Designing a nanobody against the Arabidopsis E3 ubiquitin ligase RKP

This site on RKP poses a problem of mixed chemistry. Its loops put lysines and arginines close to acidic and amide side chains, with aromatic and aliphatic residues among them. A binder has to cover the nonpolar surface while satisfying the polar groups it buries, and any charge it brings may meet both a partner and a like charge.

Target sequence: KLHGDLDVSVSQREGISVVHHGVGPPIVGLEEFSICGDIRIVKPPLVLESLALFSSARANACIWKGKWMYEVALETSGIQQLGWATLACPFTDQKGVGDADDSYAFDGRRVSKWNKEAEPYGQSWVAGDVIGCCIDLNCDEIYFYRNGVSLGAAFTGIRKLGPGFGYYPAISLSQGERCELNFGAYPF

Starting nanobody: QVQLQESGGGLVQAGGSLRLSCTTSGFYFKHYAMSWFRQAPGEEREFVGAISWSGGETYYADSVKGRFTISRDNAKNTFYLQMNSLKTEDTAVYYCAADRGLEYYHSDEYDYWGQGTQVTVSS

All structures here are modeled, and the effects on binding are estimates that no experiment has tested. Residues are numbered sequentially along each chain, with no antibody numbering scheme. Each trial is compared with the reference, meaning the best design so far.

1. Changing binder tyrosine 28 to arginine, in CDR1, is predicted to be severely damaging. The tyrosine lies against target Lys95 and Asp99, and its backbone hydrogen-bonds to target Gln94. The variant cannot be placed reliably on the target, so repulsion from Lys95 is only a possible explanation.

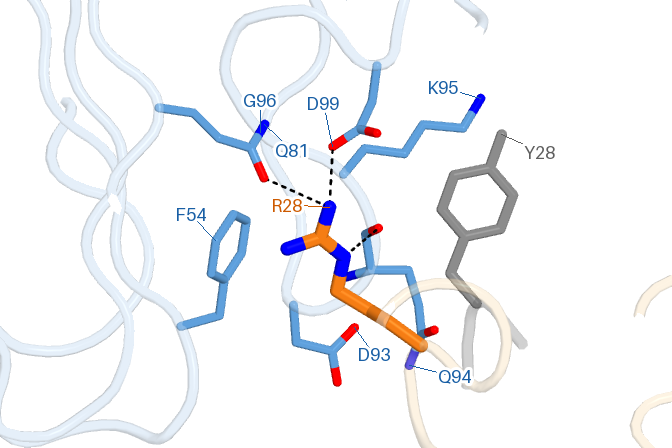
Binder tyrosine 28 (gray) to arginine (orange), with target residues in blue, including Gln94, Lys95 and Asp99. Dashes in these pictures mark polar contacts in a single prediction; the text counts only contacts that most of the models share.

2. With binder aspartate 111 changed to tryptophan in CDR3, predicted affinity falls. Aspartate rests against target Leu53, which might seem to invite a hydrophobic partner. The indole may be too bulky, but the modeled complex is too uncertain to tell.

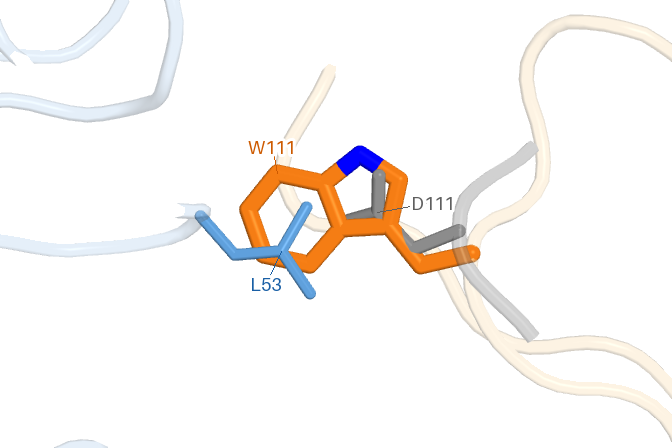
Binder aspartate 111 to tryptophan, beside target Leu53.

3. The substitution of binder glycine 101 to aspartate, in CDR3, is predicted to be beneficial. Glycine only grazes target Ile79, whereas aspartate contacts both Ile79 and target Arg109, forming a salt bridge with the latter. The added packing and charge pairing probably explain the gain, and this design becomes the reference.

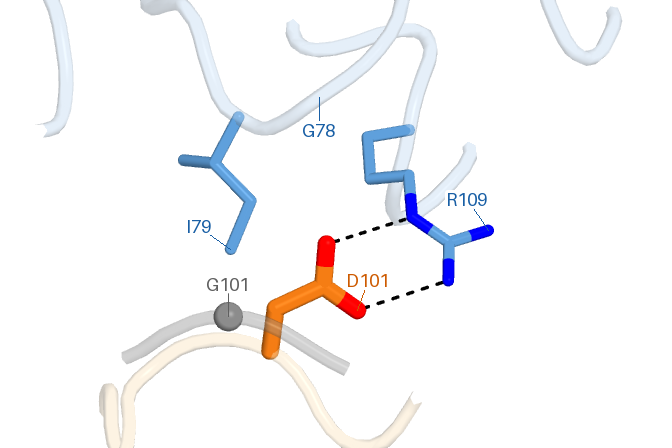
Binder glycine 101 to aspartate, with target Gly78, Ile79 and Arg109.

4. Changing binder phenylalanine 27 to serine in CDR1 is expected to hurt. The ring sits against target Gln94, which serine hardly reaches. Binder Tyr28 also loses its contacts with target Gln94 and Lys95, and new hydrogen bonds to target Asp93 and Lys116 apparently do not compensate.

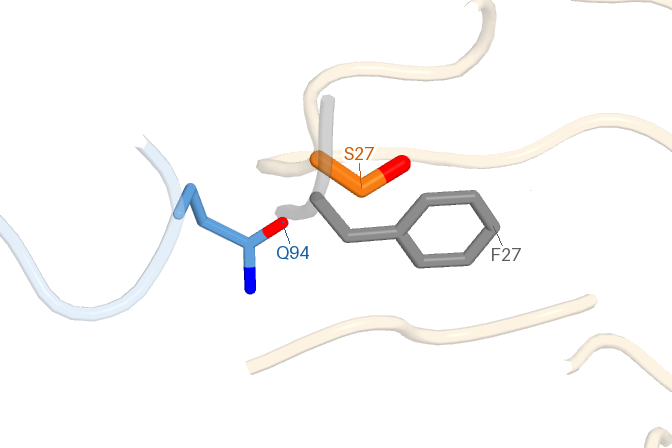
Binder phenylalanine 27 to serine, beside target Gln94.

5. Binder tyrosine 28 to glutamate, together with aspartate 101 to glycine, slightly reduces predicted binding. Glu28 keeps the backbone hydrogen bond to target Gln94 and lies against Gln94 and Lys95, but gives up contact with target Asp99. Gly101 forfeits the salt bridge to target Arg109. Either substitution could account for the small loss.

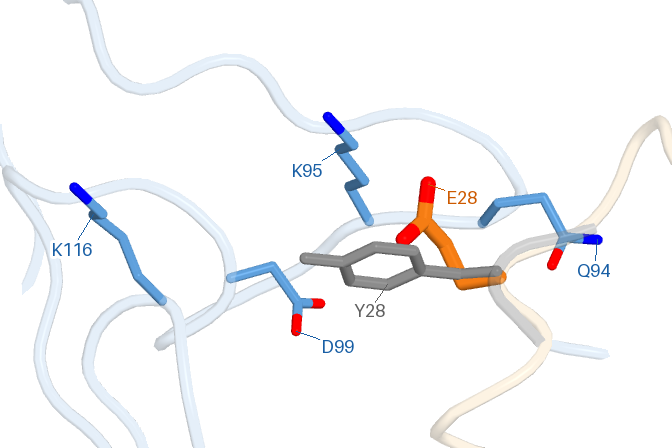
Binder tyrosine 28 to glutamate, with target Gln94, Lys95, Asp99 and Lys116.

6. Combining binder tyrosine 28 to glutamate, aspartate 101 to glycine and leucine 102 to tyrosine is predicted to be deleterious. The first two behave much as before. In CDR3, Leu102 has no stable contact in the reference, while Tyr102 leans on target Arg109, and hydrogen bonds to target Gln81 and Gln94 appear elsewhere. Comparison with trial 5 suggests that the tyrosine carries a cost, which these added contacts do not explain.

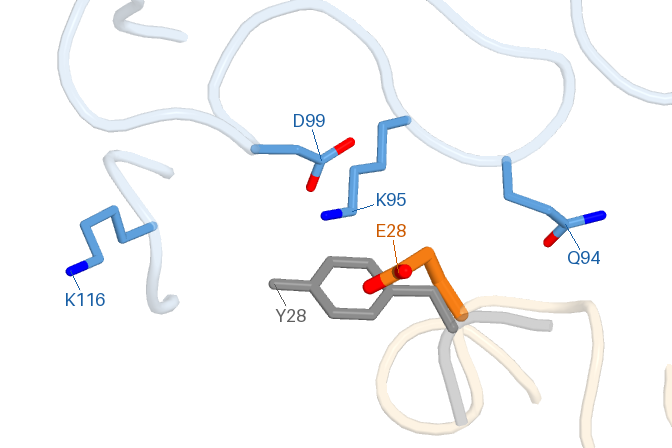
Binder tyrosine 28 to glutamate, near target Gln94, Lys95, Asp99 and Lys116.

7. With binder tyrosine 28 to aspartate and leucine 102 to glutamate, predicted affinity falls. Asp28 forms a salt bridge with target Lys95 but sits near the like charge of target Asp99. Glu102 only brushes target Arg109 and Arg110, while binder Asp101 loses its bridge to Arg109 and hydrogen-bonds to target Ser174. The adjacent CDR3 acids may interfere with each other, though neither substitution is tested alone.

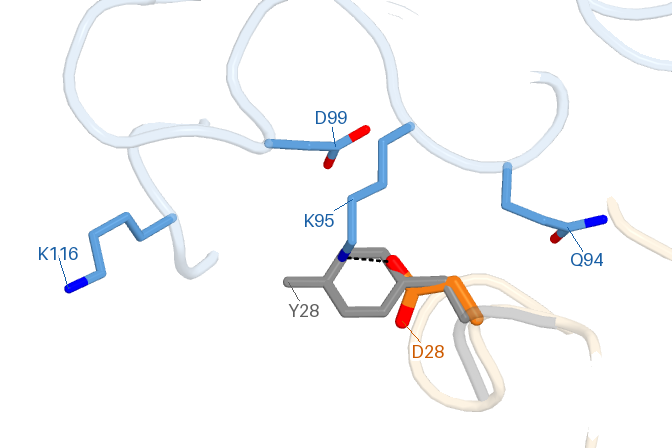
Binder tyrosine 28 to aspartate, with target Gln94, Lys95, Asp99 and Lys116.

8. Binder tyrosine 28 to aspartate, methionine 34 to phenylalanine and tyrosine 105 to threonine are together predicted to be advantageous. Asp28 again pairs with target Lys95. Positions 34 in CDR1 and 105 in CDR3 make no lasting target contact before or after, so any effect from them is presumably indirect. Binder Lys30 trades its salt bridge with target Glu117 for packing against Glu117 and Trp114, and binder Phe27 stops packing against target Gln94. All three substitutions enter the reference.

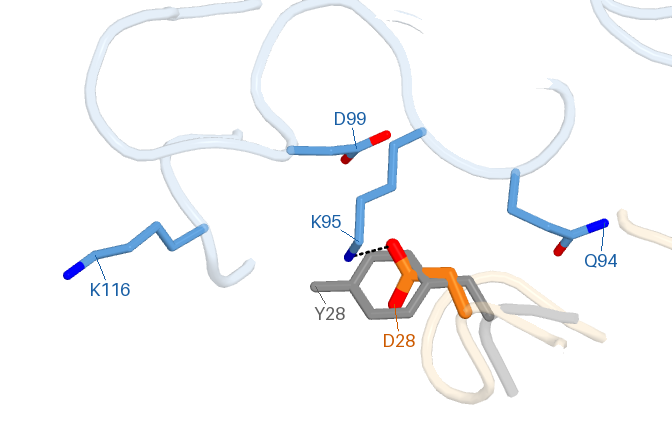
Binder tyrosine 28 to aspartate, near target Gln94, Lys95, Asp99 and Lys116.

9. Changing binder aspartate 101 to glycine, serine 107 to proline and aspartate 108 to serine, all in CDR3, improves predicted binding. The salt bridge to target Arg109 disappears, and positions 107 and 108 stay out of the interface. However, binder Arg100 gains a hydrogen bond to target Gln81 and a salt bridge with target Asp99, while binder Asp28 settles against target Lys95. The loop may be seated better, though no single substitution can be credited. This is the new reference.

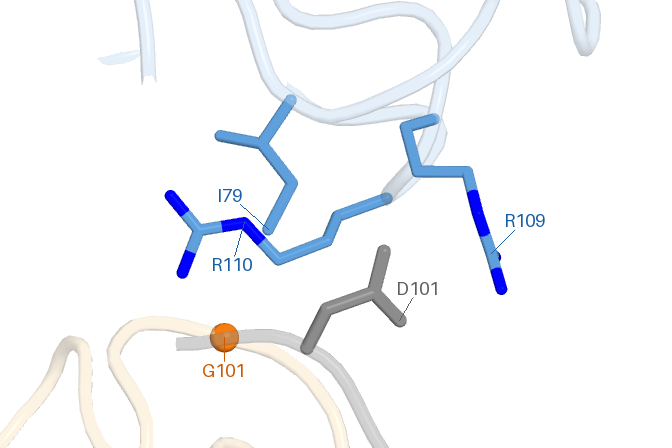
Binder aspartate 101 to glycine, with target Ile79, Arg109 and Arg110.

10. Binder histidine 106 to serine with serine 108 to aspartate is predicted to be neutral. Neither CDR3 position engages the target in either form. Binder Lys30 loses its hydrogen bond to the backbone of target Lys116 at no evident net cost, and the reference is kept.

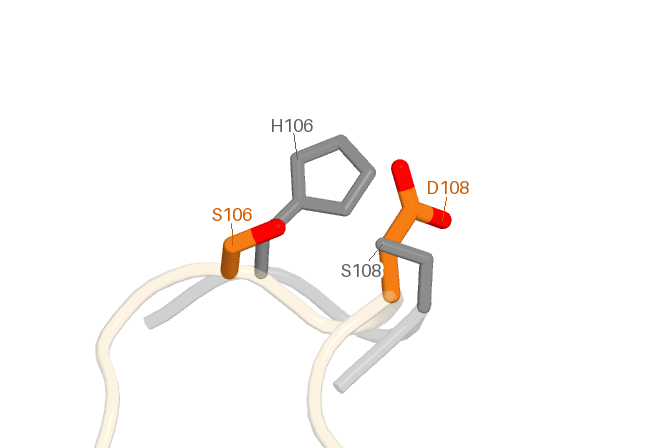
Binder histidine 106 to serine and serine 108 to aspartate, with no target residue close enough to draw.

11. After binder tyrosine 59 to aspartate in CDR2, plus glutamate 103 to lysine and histidine 106 to serine in CDR3, predicted binding is essentially unchanged. Glu103 pairs with target Arg109 in the starting design, but here none of the three positions holds a target contact before or after. That may be why even a charge reversal is tolerated. The reference stays.

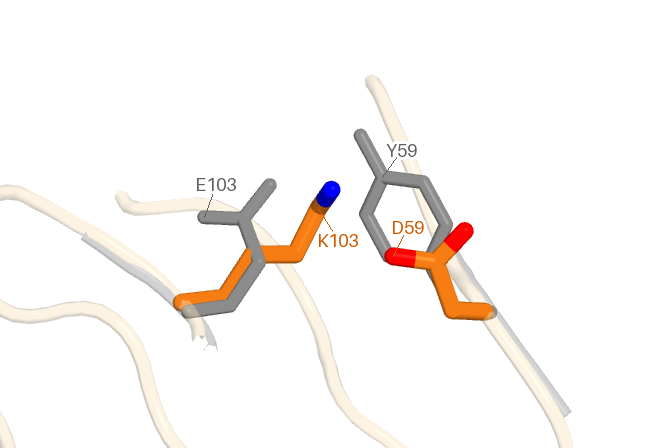
Binder tyrosine 59 to aspartate and glutamate 103 to lysine, with no target residue close enough to draw.

12. Binder aspartate 28 to threonine, phenylalanine 34 to methionine and histidine 106 to serine are together expected to hurt badly. Thr28 hydrogen-bonds to target Gln94 but cannot form the salt bridge with Lys95. Binder Arg100 also loses its links to target Asp99 and the Gln94 backbone. These losses may outweigh the return of binder Phe27 to target Gln94 and of the bridge from binder Lys30 to target Glu117.

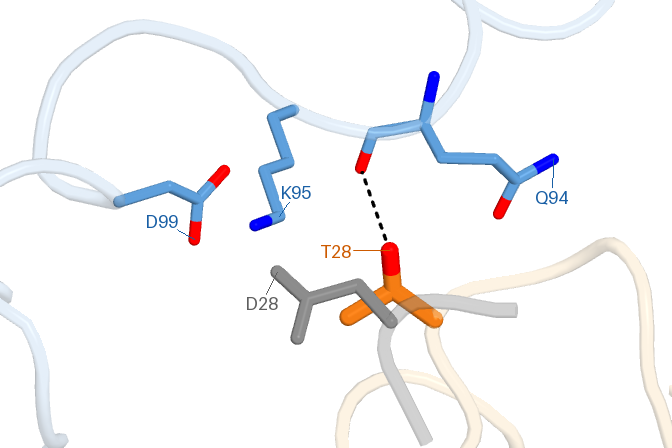
Binder aspartate 28 to threonine, with target Gln94, Lys95 and Asp99.

13. With binder glutamate 103 to tyrosine and histidine 106 to serine, predicted affinity falls slightly. Neither the old nor the new residues contact the target consistently, so the contacts leave this dip unexplained.

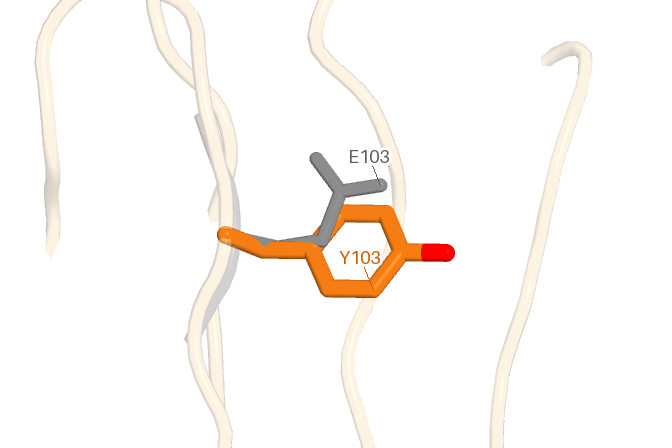
Binder glutamate 103 to tyrosine, with no target residue close enough to draw.

14. Binder phenylalanine 34 to methionine with histidine 106 to serine is predicted to be strongly deleterious. Neither position holds a target contact, yet binder Asp28 loses its packing against target Gln94 and Lys95 as binder Phe27 returns to Gln94. Ser106 is never tested alone, but it accompanies little or no loss in trials 10, 11 and 13, making position 34 the likelier cause. Phe34 may shape CDR1 from within, which also means that trial 12 cannot simply be blamed on Thr28.

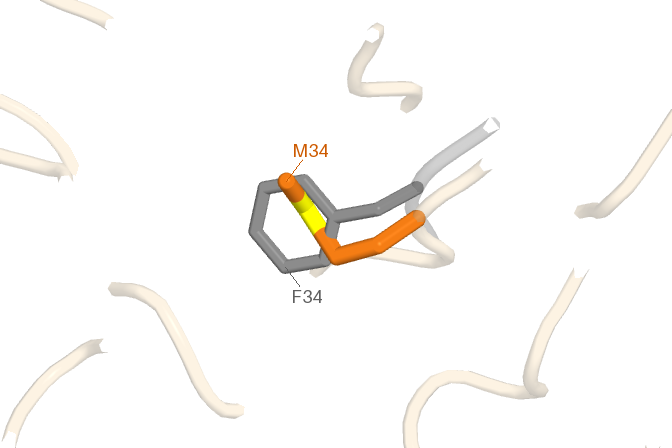
Binder phenylalanine 34 to methionine, with no target residue close enough to draw.

The best design overall comes from trial 9, with predicted binding far better than at the start. It carries Asp28, Phe34, Thr105, Pro107 and Ser108, with position 101 back to glycine.

Final sequence: QVQLQESGGGLVQAGGSLRLSCTTSGFDFKHYAFSWFRQAPGEEREFVGAISWSGGETYYADSVKGRFTISRDNAKNTFYLQMNSLKTEDTAVYYCAADRGLEYTHPSEYDYWGQGTQVTVSS

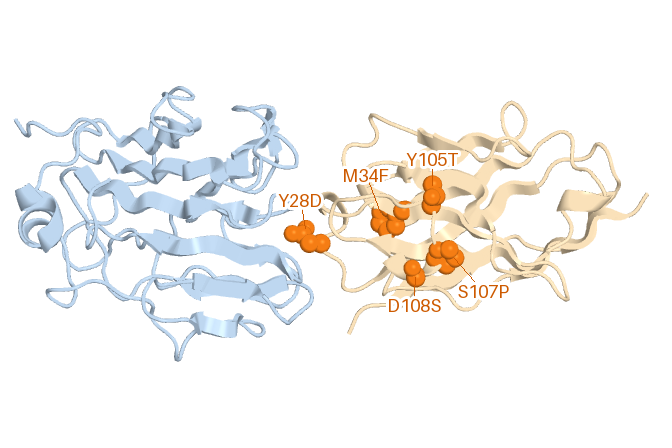
The final complex, with the target in pale blue, the binder in pale orange and side chains that differ from the start as orange spheres.

The predictions favor an interface carried by CDR1 and binder Arg100. Aspartate at binder position 28 suits target Lys95, apparently with support from phenylalanine at 34. Arg100 supplies a long cationic side chain that reaches target Phe54, Gln81, Gln94 and Asp99. Three binder aromatics also contribute: His31 hydrogen-bonds to target Asp99 and Arg110, Tyr32 does so to target Gln94, and Trp53 covers target Arg110, Trp114 and Ala118. These three and Arg100 are never varied, so their importance is inferred from contacts alone.

In CDR3, the models favor keeping Leu102 against target Ile79 and Arg109, and Asp111 and Tyr112 against target Leu53. Aspartate at binder position 101 is predicted to help on its own, but the best combination does without it. The predictions argue against arginine at 28, serine at 27, tryptophan at 111 and, less directly, tyrosine or glutamate at 102. They also disfavor restoring methionine at 34 alongside Asp28, even though that position makes no stable contact with RKP.